# Minibinder design against a winged helix-turn-helix domain-containing protein

Target sequence: MKKTHKNRLVDYLSKHGSITSLEAIRDLGNTRLSATIHTLRHHDKYIIYSDMVEVENRFGGTTKVARYFADKNPISGELRKTIF

Starting binder: MLEFEEPKTIEEMEDMLMYFDGVFNTLLFKLQEGGKLDEEQKAVFKTLREFFEKFREEAKKRGDYEIAEDIVEMAEDTIERIDKILS

Co-folded model of the target and the binder:
């Protein structure tokens, strides 16, 4: 059972390229995305950068959230690792 | 402008850590895209190295918290990687 959230996140990023905490809860059942990102960055050495993005709220405005982007082969989906 | 203020709580330390980790990884991505390391980027990496050293020392002061051990491991990993980048 170990690393279930890690495996789910790697598969999601391979397919979709990026994720937010809202998507992690909805699609992966992961309520602690930042911890899983930490593991991918520092244990597996994946290149996962981030930016603040605006998502629409139901009231016609926007809310800023972090979106995490994985560097990957666009055809195979294989996530790229740092050479450093 | 990157600035370091001493965290008051472990939760604040985690928030600061995730922020600076994000800055580091974004610069790393740009560098690995075949970017040339300019003097501004070198200065940012040097500043980040100082902040991760402070994170390591602050986490060690807080003892046996499980999260403190993760912070030390992450900071040491990041410091080592910055040293490779700047070498």

All structures here are predicted, and every binding outcome is computed from their interfaces rather than measured.

## The target's histidines and the neighbouring surface

The first mutant changes T to S at position 78, in binder helix 3, where threonine only grazes target H42. Relative to the starting design, predicted binding improves, and this becomes the baseline. Serine lightly touches target H38 and H42, and the interface shifts: binder E14 gains a salt bridge to target R32, and binder M18 and F24 reach target I37 and H42, while a few other contacts lapse. Removing a methyl group may let the helices settle differently.

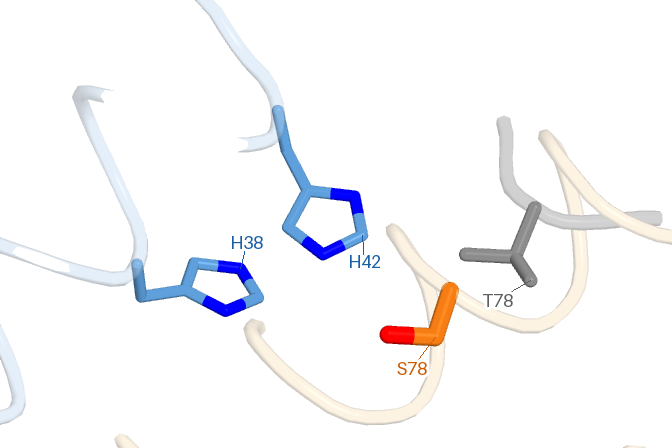
T to S at position 78 near target H38 and H42, with the old side chain gray, the new one orange and target residues blue. Dashes in these pictures mark polar contacts in a single prediction; some don't hold up in repeat predictions, and the text doesn't count them.

The next mutant pairs M to I at position 18 with R to Y at position 81. In helix 1, M18 rests against target S34, I37 and Y68; in helix 3, R81 hydrogen bonds to target H42, T82 and the backbone of R41 and F84. The pair yields a binder predicted to grip far less firmly, so the baseline stays. No reliable bound structure emerges, and the blame cannot be divided.

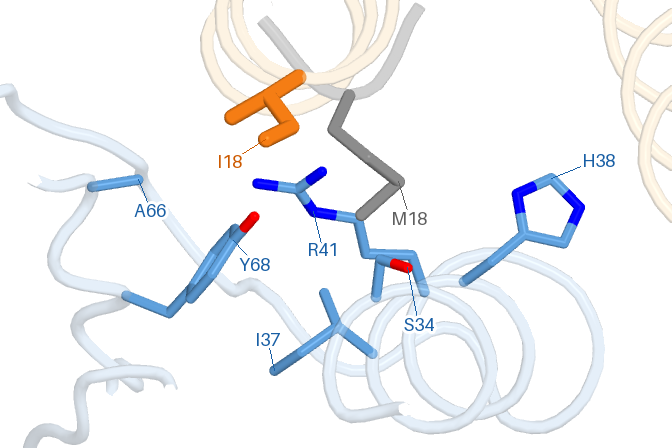
M to I at position 18, overlaid on the earlier pose, with target S34, I37, H38, R41, A66 and Y68.

D to M at position 15 comes with E to Q at position 66. Neither original residue has a lasting target contact. This variant gains predicted affinity, and both substitutions enter the baseline. Binder M15 now lies against target M52, and binder L28 regains target F84, while Q66 remains out of contact. The hydrophobic methionine pairing is a plausible cause, although neither substitution is tested alone.

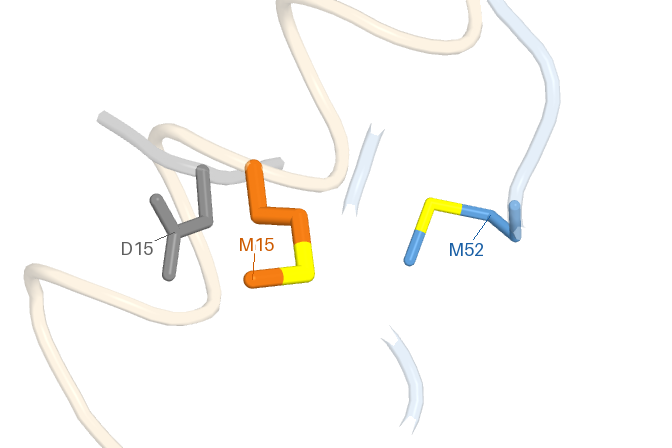
D to M at position 15, beside target M52.

Three substitutions follow: M to H at position 18, G to W at position 22 and S to T at position 78. Besides its packing, binder M18 has backbone hydrogen bonds with target R41 and S50. Binder G22 skims target R41 and I48 to S50, and binder S78 hydrogen bonds to target H42. Predicted binding deteriorates sharply, and the baseline stands. The complex cannot be placed with confidence. Tryptophan may not fit where glycine sat so close, but the other changes could also contribute.

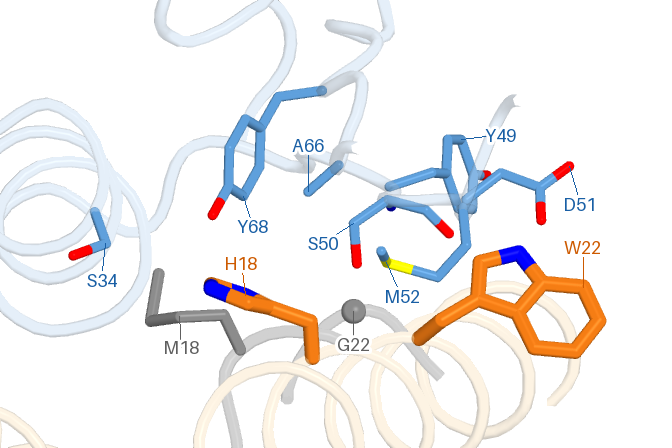
M to H at position 18 and G to W at position 22, with target S34, Y49 to M52, A66 and Y68.

## The target's strand edge and C-terminal loop

This mutant combines N to S at position 25 with R to Y at position 81. Binder N25 leans on target R41 and I48 and hydrogen bonds to the I48 backbone. Binder R81 bonds to target H42 and the R41 backbone, close to the like-charged K45. The modelled grip is much weaker, and neither change is kept. S25 only brushes target R41 and H42, Y81 hydrogen bonds to target K45, and binder E14 loses its salt bridge. Serine is probably too small to fill the site.

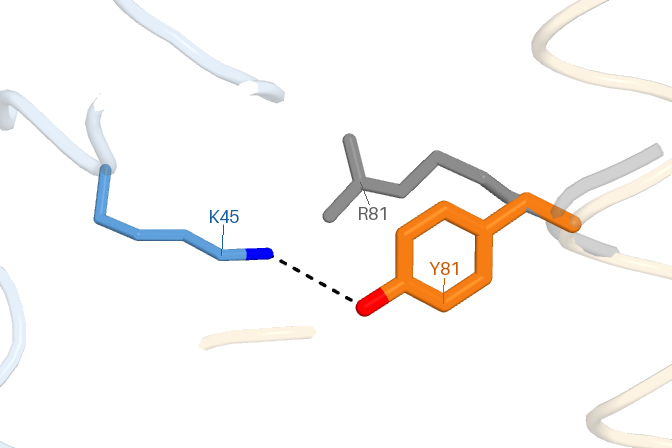
R to Y at position 81 near target K45, with the old binder overlaid on the new pose.

In binder helix 1, L to M at position 31 accompanies Q to L at position 32. L31 touches target F84, while Q32 contacts target T82 and I83 and hydrogen bonds to the backbone of K81 and I83. The variant loses much of its predicted affinity and is dropped. M31 still meets F84, and L32 lies along T82, I83 and F84. Leucine cannot replace the amide's hydrogen bonds, which may explain the loss.

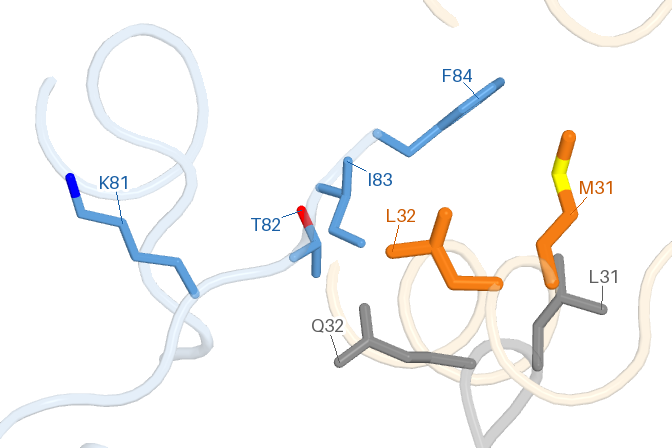
Q to L at position 32 and L to M at position 31, against target K81 to F84.

N to E at position 25 alters the binder residue that contacts target R41 and I48. Computed binding deteriorates, so asparagine stays. Glutamate still touches R41 but forms no salt bridge with it, and loses I48 altogether. A charge is probably a poor match for this partly hydrophobic strand edge.

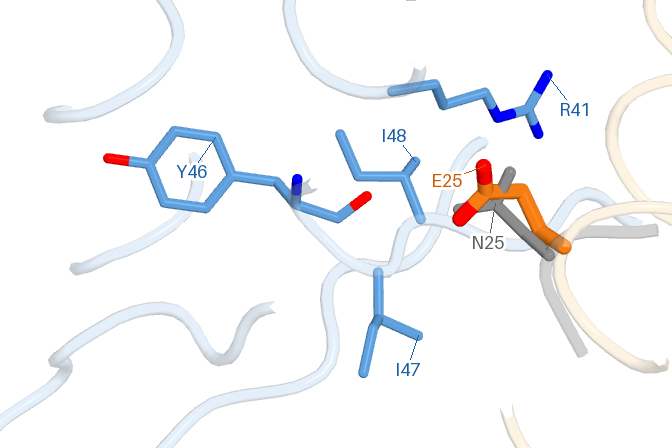
N to E at position 25, with target R41, Y46, I47 and I48.

R to Y at position 81 now appears alone, replacing the arginine that bonds to target H42 and the R41 backbone. It yields a binder predicted to hold less firmly, and the baseline is unchanged. Tyrosine touches target H42 and F84 and hydrogen bonds to K45 and the F84 backbone, but arginine's bonds disappear, as does the one from binder S78 to H42. That network seems to outweigh the repulsion from K45. The loss is smaller than in either double mutant containing Y81, suggesting that the changes at 18 and 25 add harm.

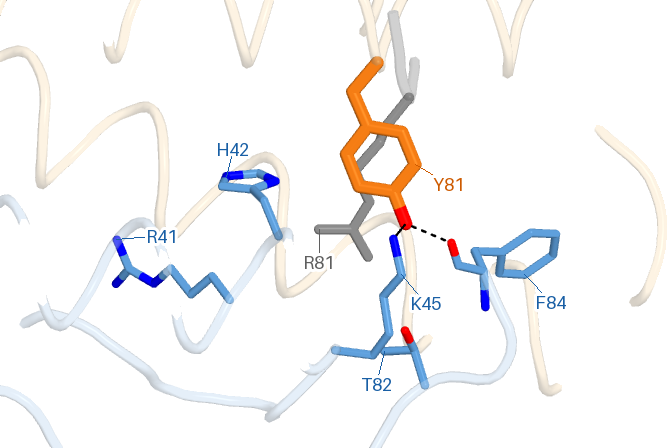
R to Y at position 81, with target R41, H42, K45, T82 and F84.

Q to I at position 32 replaces the binder glutamine that bonds to the backbone of target K81 and I83. Predicted affinity falls steeply, and glutamine is retained. Isoleucine contacts target I83 and F84 without hydrogen bonding, and binder N25 loses its packing against target I48. As with leucine, hydrophobic contact appears unable to stand in for bonds to the loop's backbone.

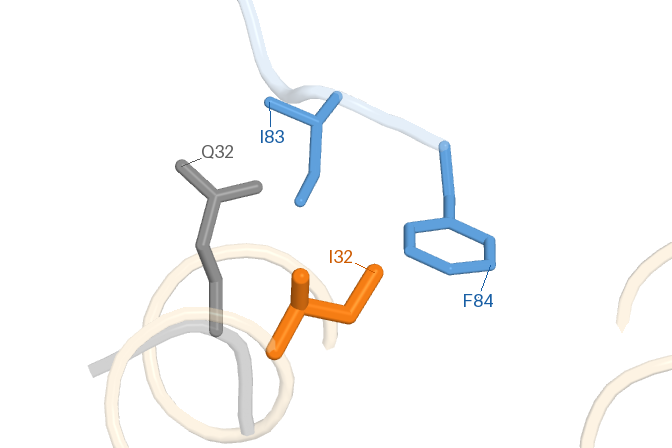
Q to I at position 32 near target I83 and F84, with the old binder overlaid on the new pose.

G to Y at position 22 is paired with F to L at position 29. Binder G22 sits just off target R41 and I48 to S50, and binder F29 rests on target I47. Modelled binding deteriorates greatly, leaving the baseline in place. No dependable pose is found. Both mutants with an aromatic at 22 end this way, which suggests crowding, though neither isolates that change.

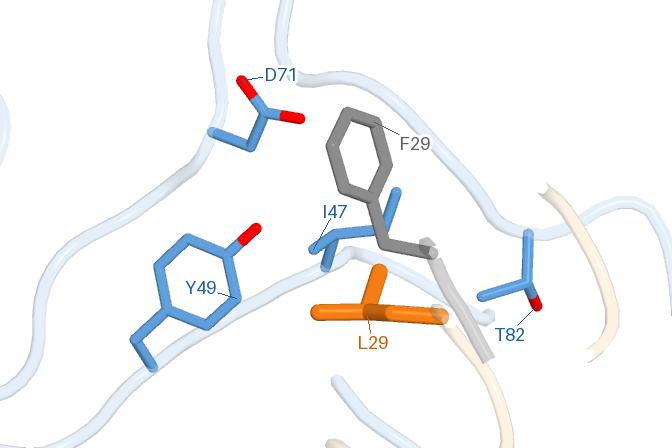
F to L at position 29, with target I47, Y49, D71 and T82.

T to R at position 26 changes a helix 1 residue that hardly reaches target Y49. The resulting binder is predicted to grip more firmly and becomes the baseline. Arginine lies against Y49, with no other contact changes. Its longer side chain probably spans a gap that threonine leaves open.

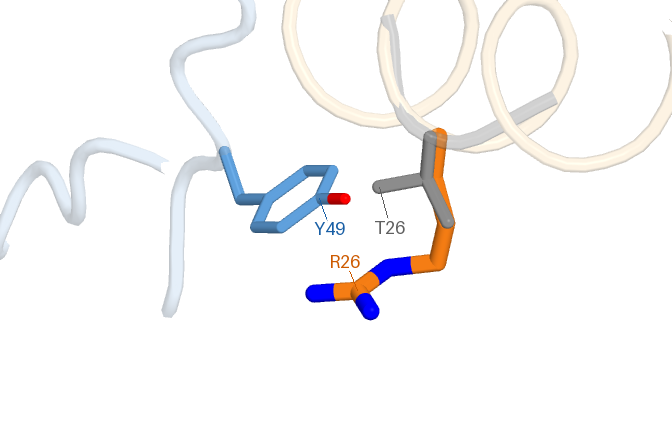
T to R at position 26, beside target Y49.

## Along the target helix and adjoining strand

E to F at position 14 replaces a binder glutamate that forms a salt bridge with target R32 and a hydrogen bond with S34. The variant suffers a large loss of predicted affinity and is set aside. Phenylalanine still touches S34 but makes neither polar interaction, and binder M18 loses its backbone bond to target S50. New contacts elsewhere do not compensate, so this end of the interface seems to favor an acidic residue.

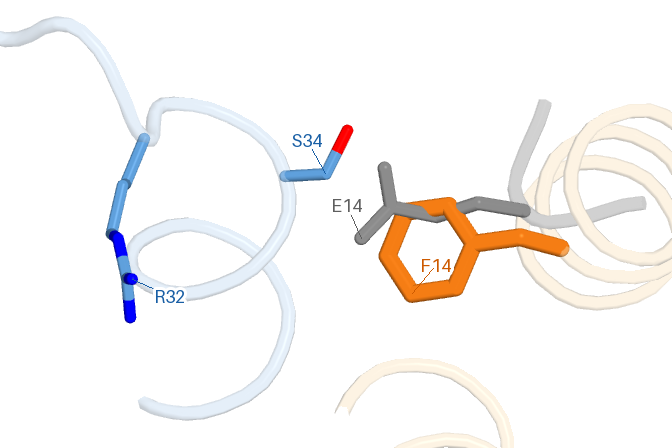
E to F at position 14, with target R32 and S34.

Y to W at position 19 comes with D to S at position 77. Binder Y19 touches target M52, and binder D77 contacts and hydrogen bonds to target H38. Predicted binding deteriorates, and both are discarded. W19 spreads across target S50, D51 and M52, while S77 switches to target H42. Binder F24 and S78 lose their contacts with H42, so disturbance around the histidines may outweigh the broader aromatic contact.

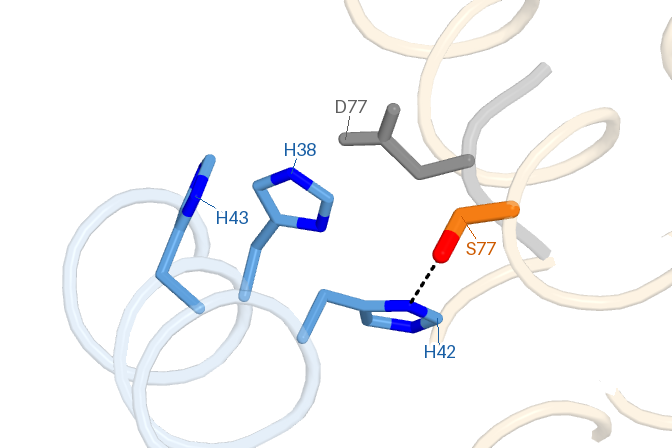
D to S at position 77, near target H38, H42 and H43.

The next mutant joins E to S at position 14 with D to E at position 21. Binder E14 engages target R32 and S34; binder D21 has a salt bridge to target R41 and a hydrogen bond to H42. The computed grip is far weaker, so the baseline holds. S14 makes no persistent contact, and E21 keeps the salt bridge but trades H42 for H38. Losing the charge at 14 or lengthening the acid at 21 could each be responsible.

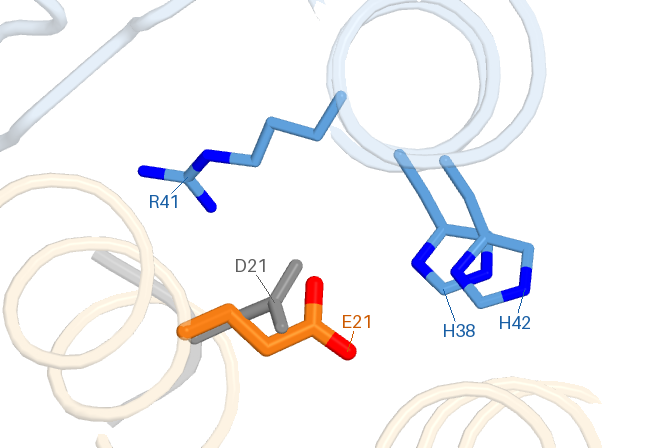
D to E at position 21, with target H38, R41 and H42.

E to V at position 14, R to E at position 26 and S to G at position 78 are made together. The original residues engage target R32 and S34, Y49, and H42, respectively. Predicted affinity drops heavily, and none is carried forward. The model gives no trustworthy pose. Three contact sites change at once, and glycine can also destabilize a helix, so no single cause stands out.

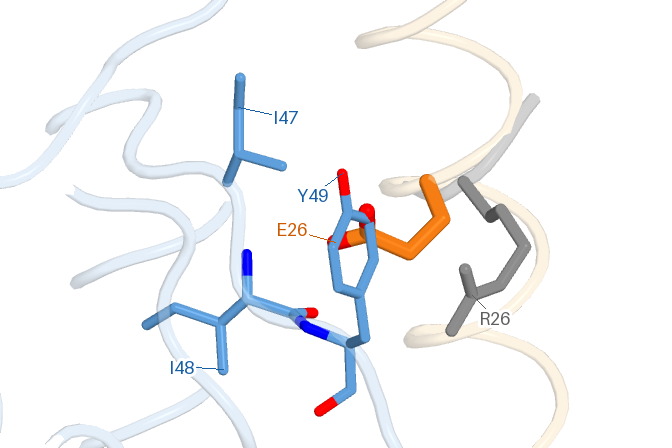
R to E at position 26, overlaid on the earlier pose, with target I47, I48 and Y49.

Another mutant combines L to F at position 17, F to L at position 24 and N to I at position 25. Binder L17 has no stable contact, F24 touches target H42, and N25 contacts target R41 and I48. Predicted binding improves, and all three join the baseline. F17 reaches target H38, L24 keeps H42, and I25 nestles against target R41, I47 and Y49. Binder M74 and S78 also gain hydrogen bonds to H38. Added hydrophobic packing may more than repay the lost bond to the I48 backbone, but the credit cannot be assigned to one substitution.

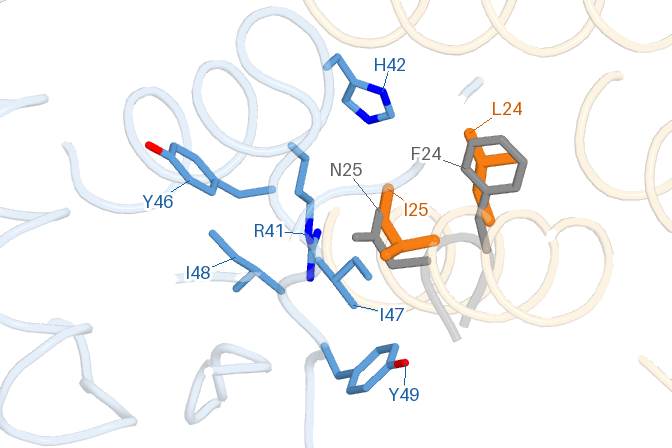
N to I at position 25 and F to L at position 24, with target R41, H42 and Y46 to Y49.

R to Y at position 26 replaces the binder arginine lying against target Y49. It yields a binder predicted to grip about as firmly, and the baseline keeps arginine. Tyrosine makes the same contact, suggesting that reach matters more here than positive charge.

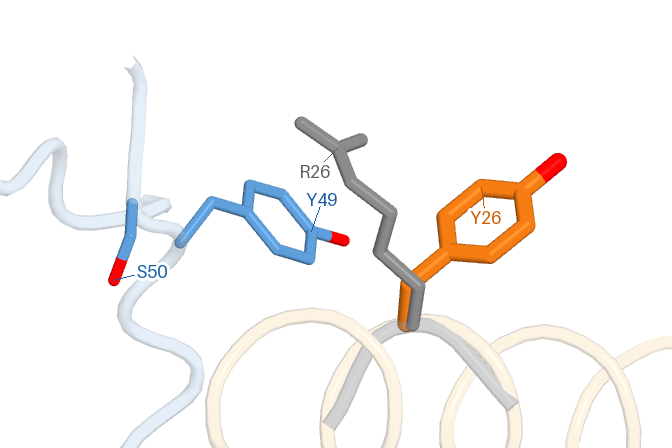
R to Y at position 26, with target Y49 and S50.

## What the target favors

The best design carries M15, F17, L24, I25, R26, Q66 and S78, and is predicted to bind far better than the starting binder, with a confidently modelled interface.

Final binder: MLEFEEPKTIEEMEMMFMYFDGVLIRLLFKLQEGGKLDEEQKAVFKTLREFFEKFREEAKKRGDYQIAEDIVEMAEDSIERIDKILS

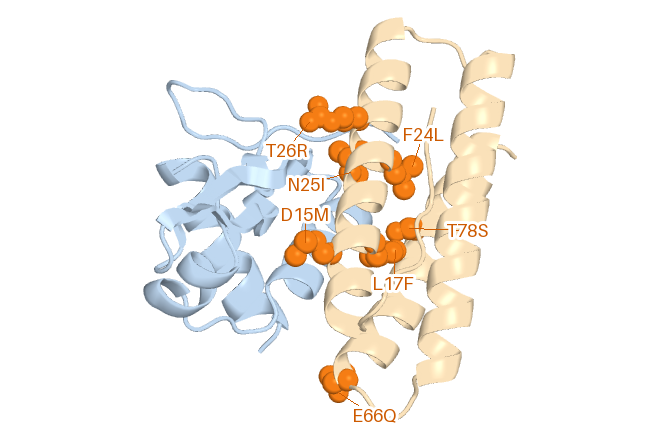
The final complex, with the target pale blue, the binder pale orange and side chains that differ from the start as orange spheres.

The predictions favor keeping several polar binder residues: Q32 for the backbone of target I83, R81 for target H42 and the R41 backbone, and serine over threonine at 78 beside the histidines. E14 is also favored, although in the final model it only touches target S34, and binder D70 pairs with target R32. Binder D21 bridges target R41 and H42, and binder D77 meets target H38 and H43, but neither is tested alone.

Between these anchors, the models favor side chains that pack: binder M15 on target M52, F17 on H38, M18 on S34, I37 and Y68, I25 and F29 on I47, and a long arginine or tyrosine at 26 on Y49. Of these, only position 26 is varied in isolation with a predicted gain.

The predictions argue against hydrophobic replacements at binder positions 14 and 32, tyrosine at 81 and glutamate at 25. On evidence from combined substitutions only, they also discourage replacing M18, shrinking 25 to serine or putting a bulky ring in place of G22.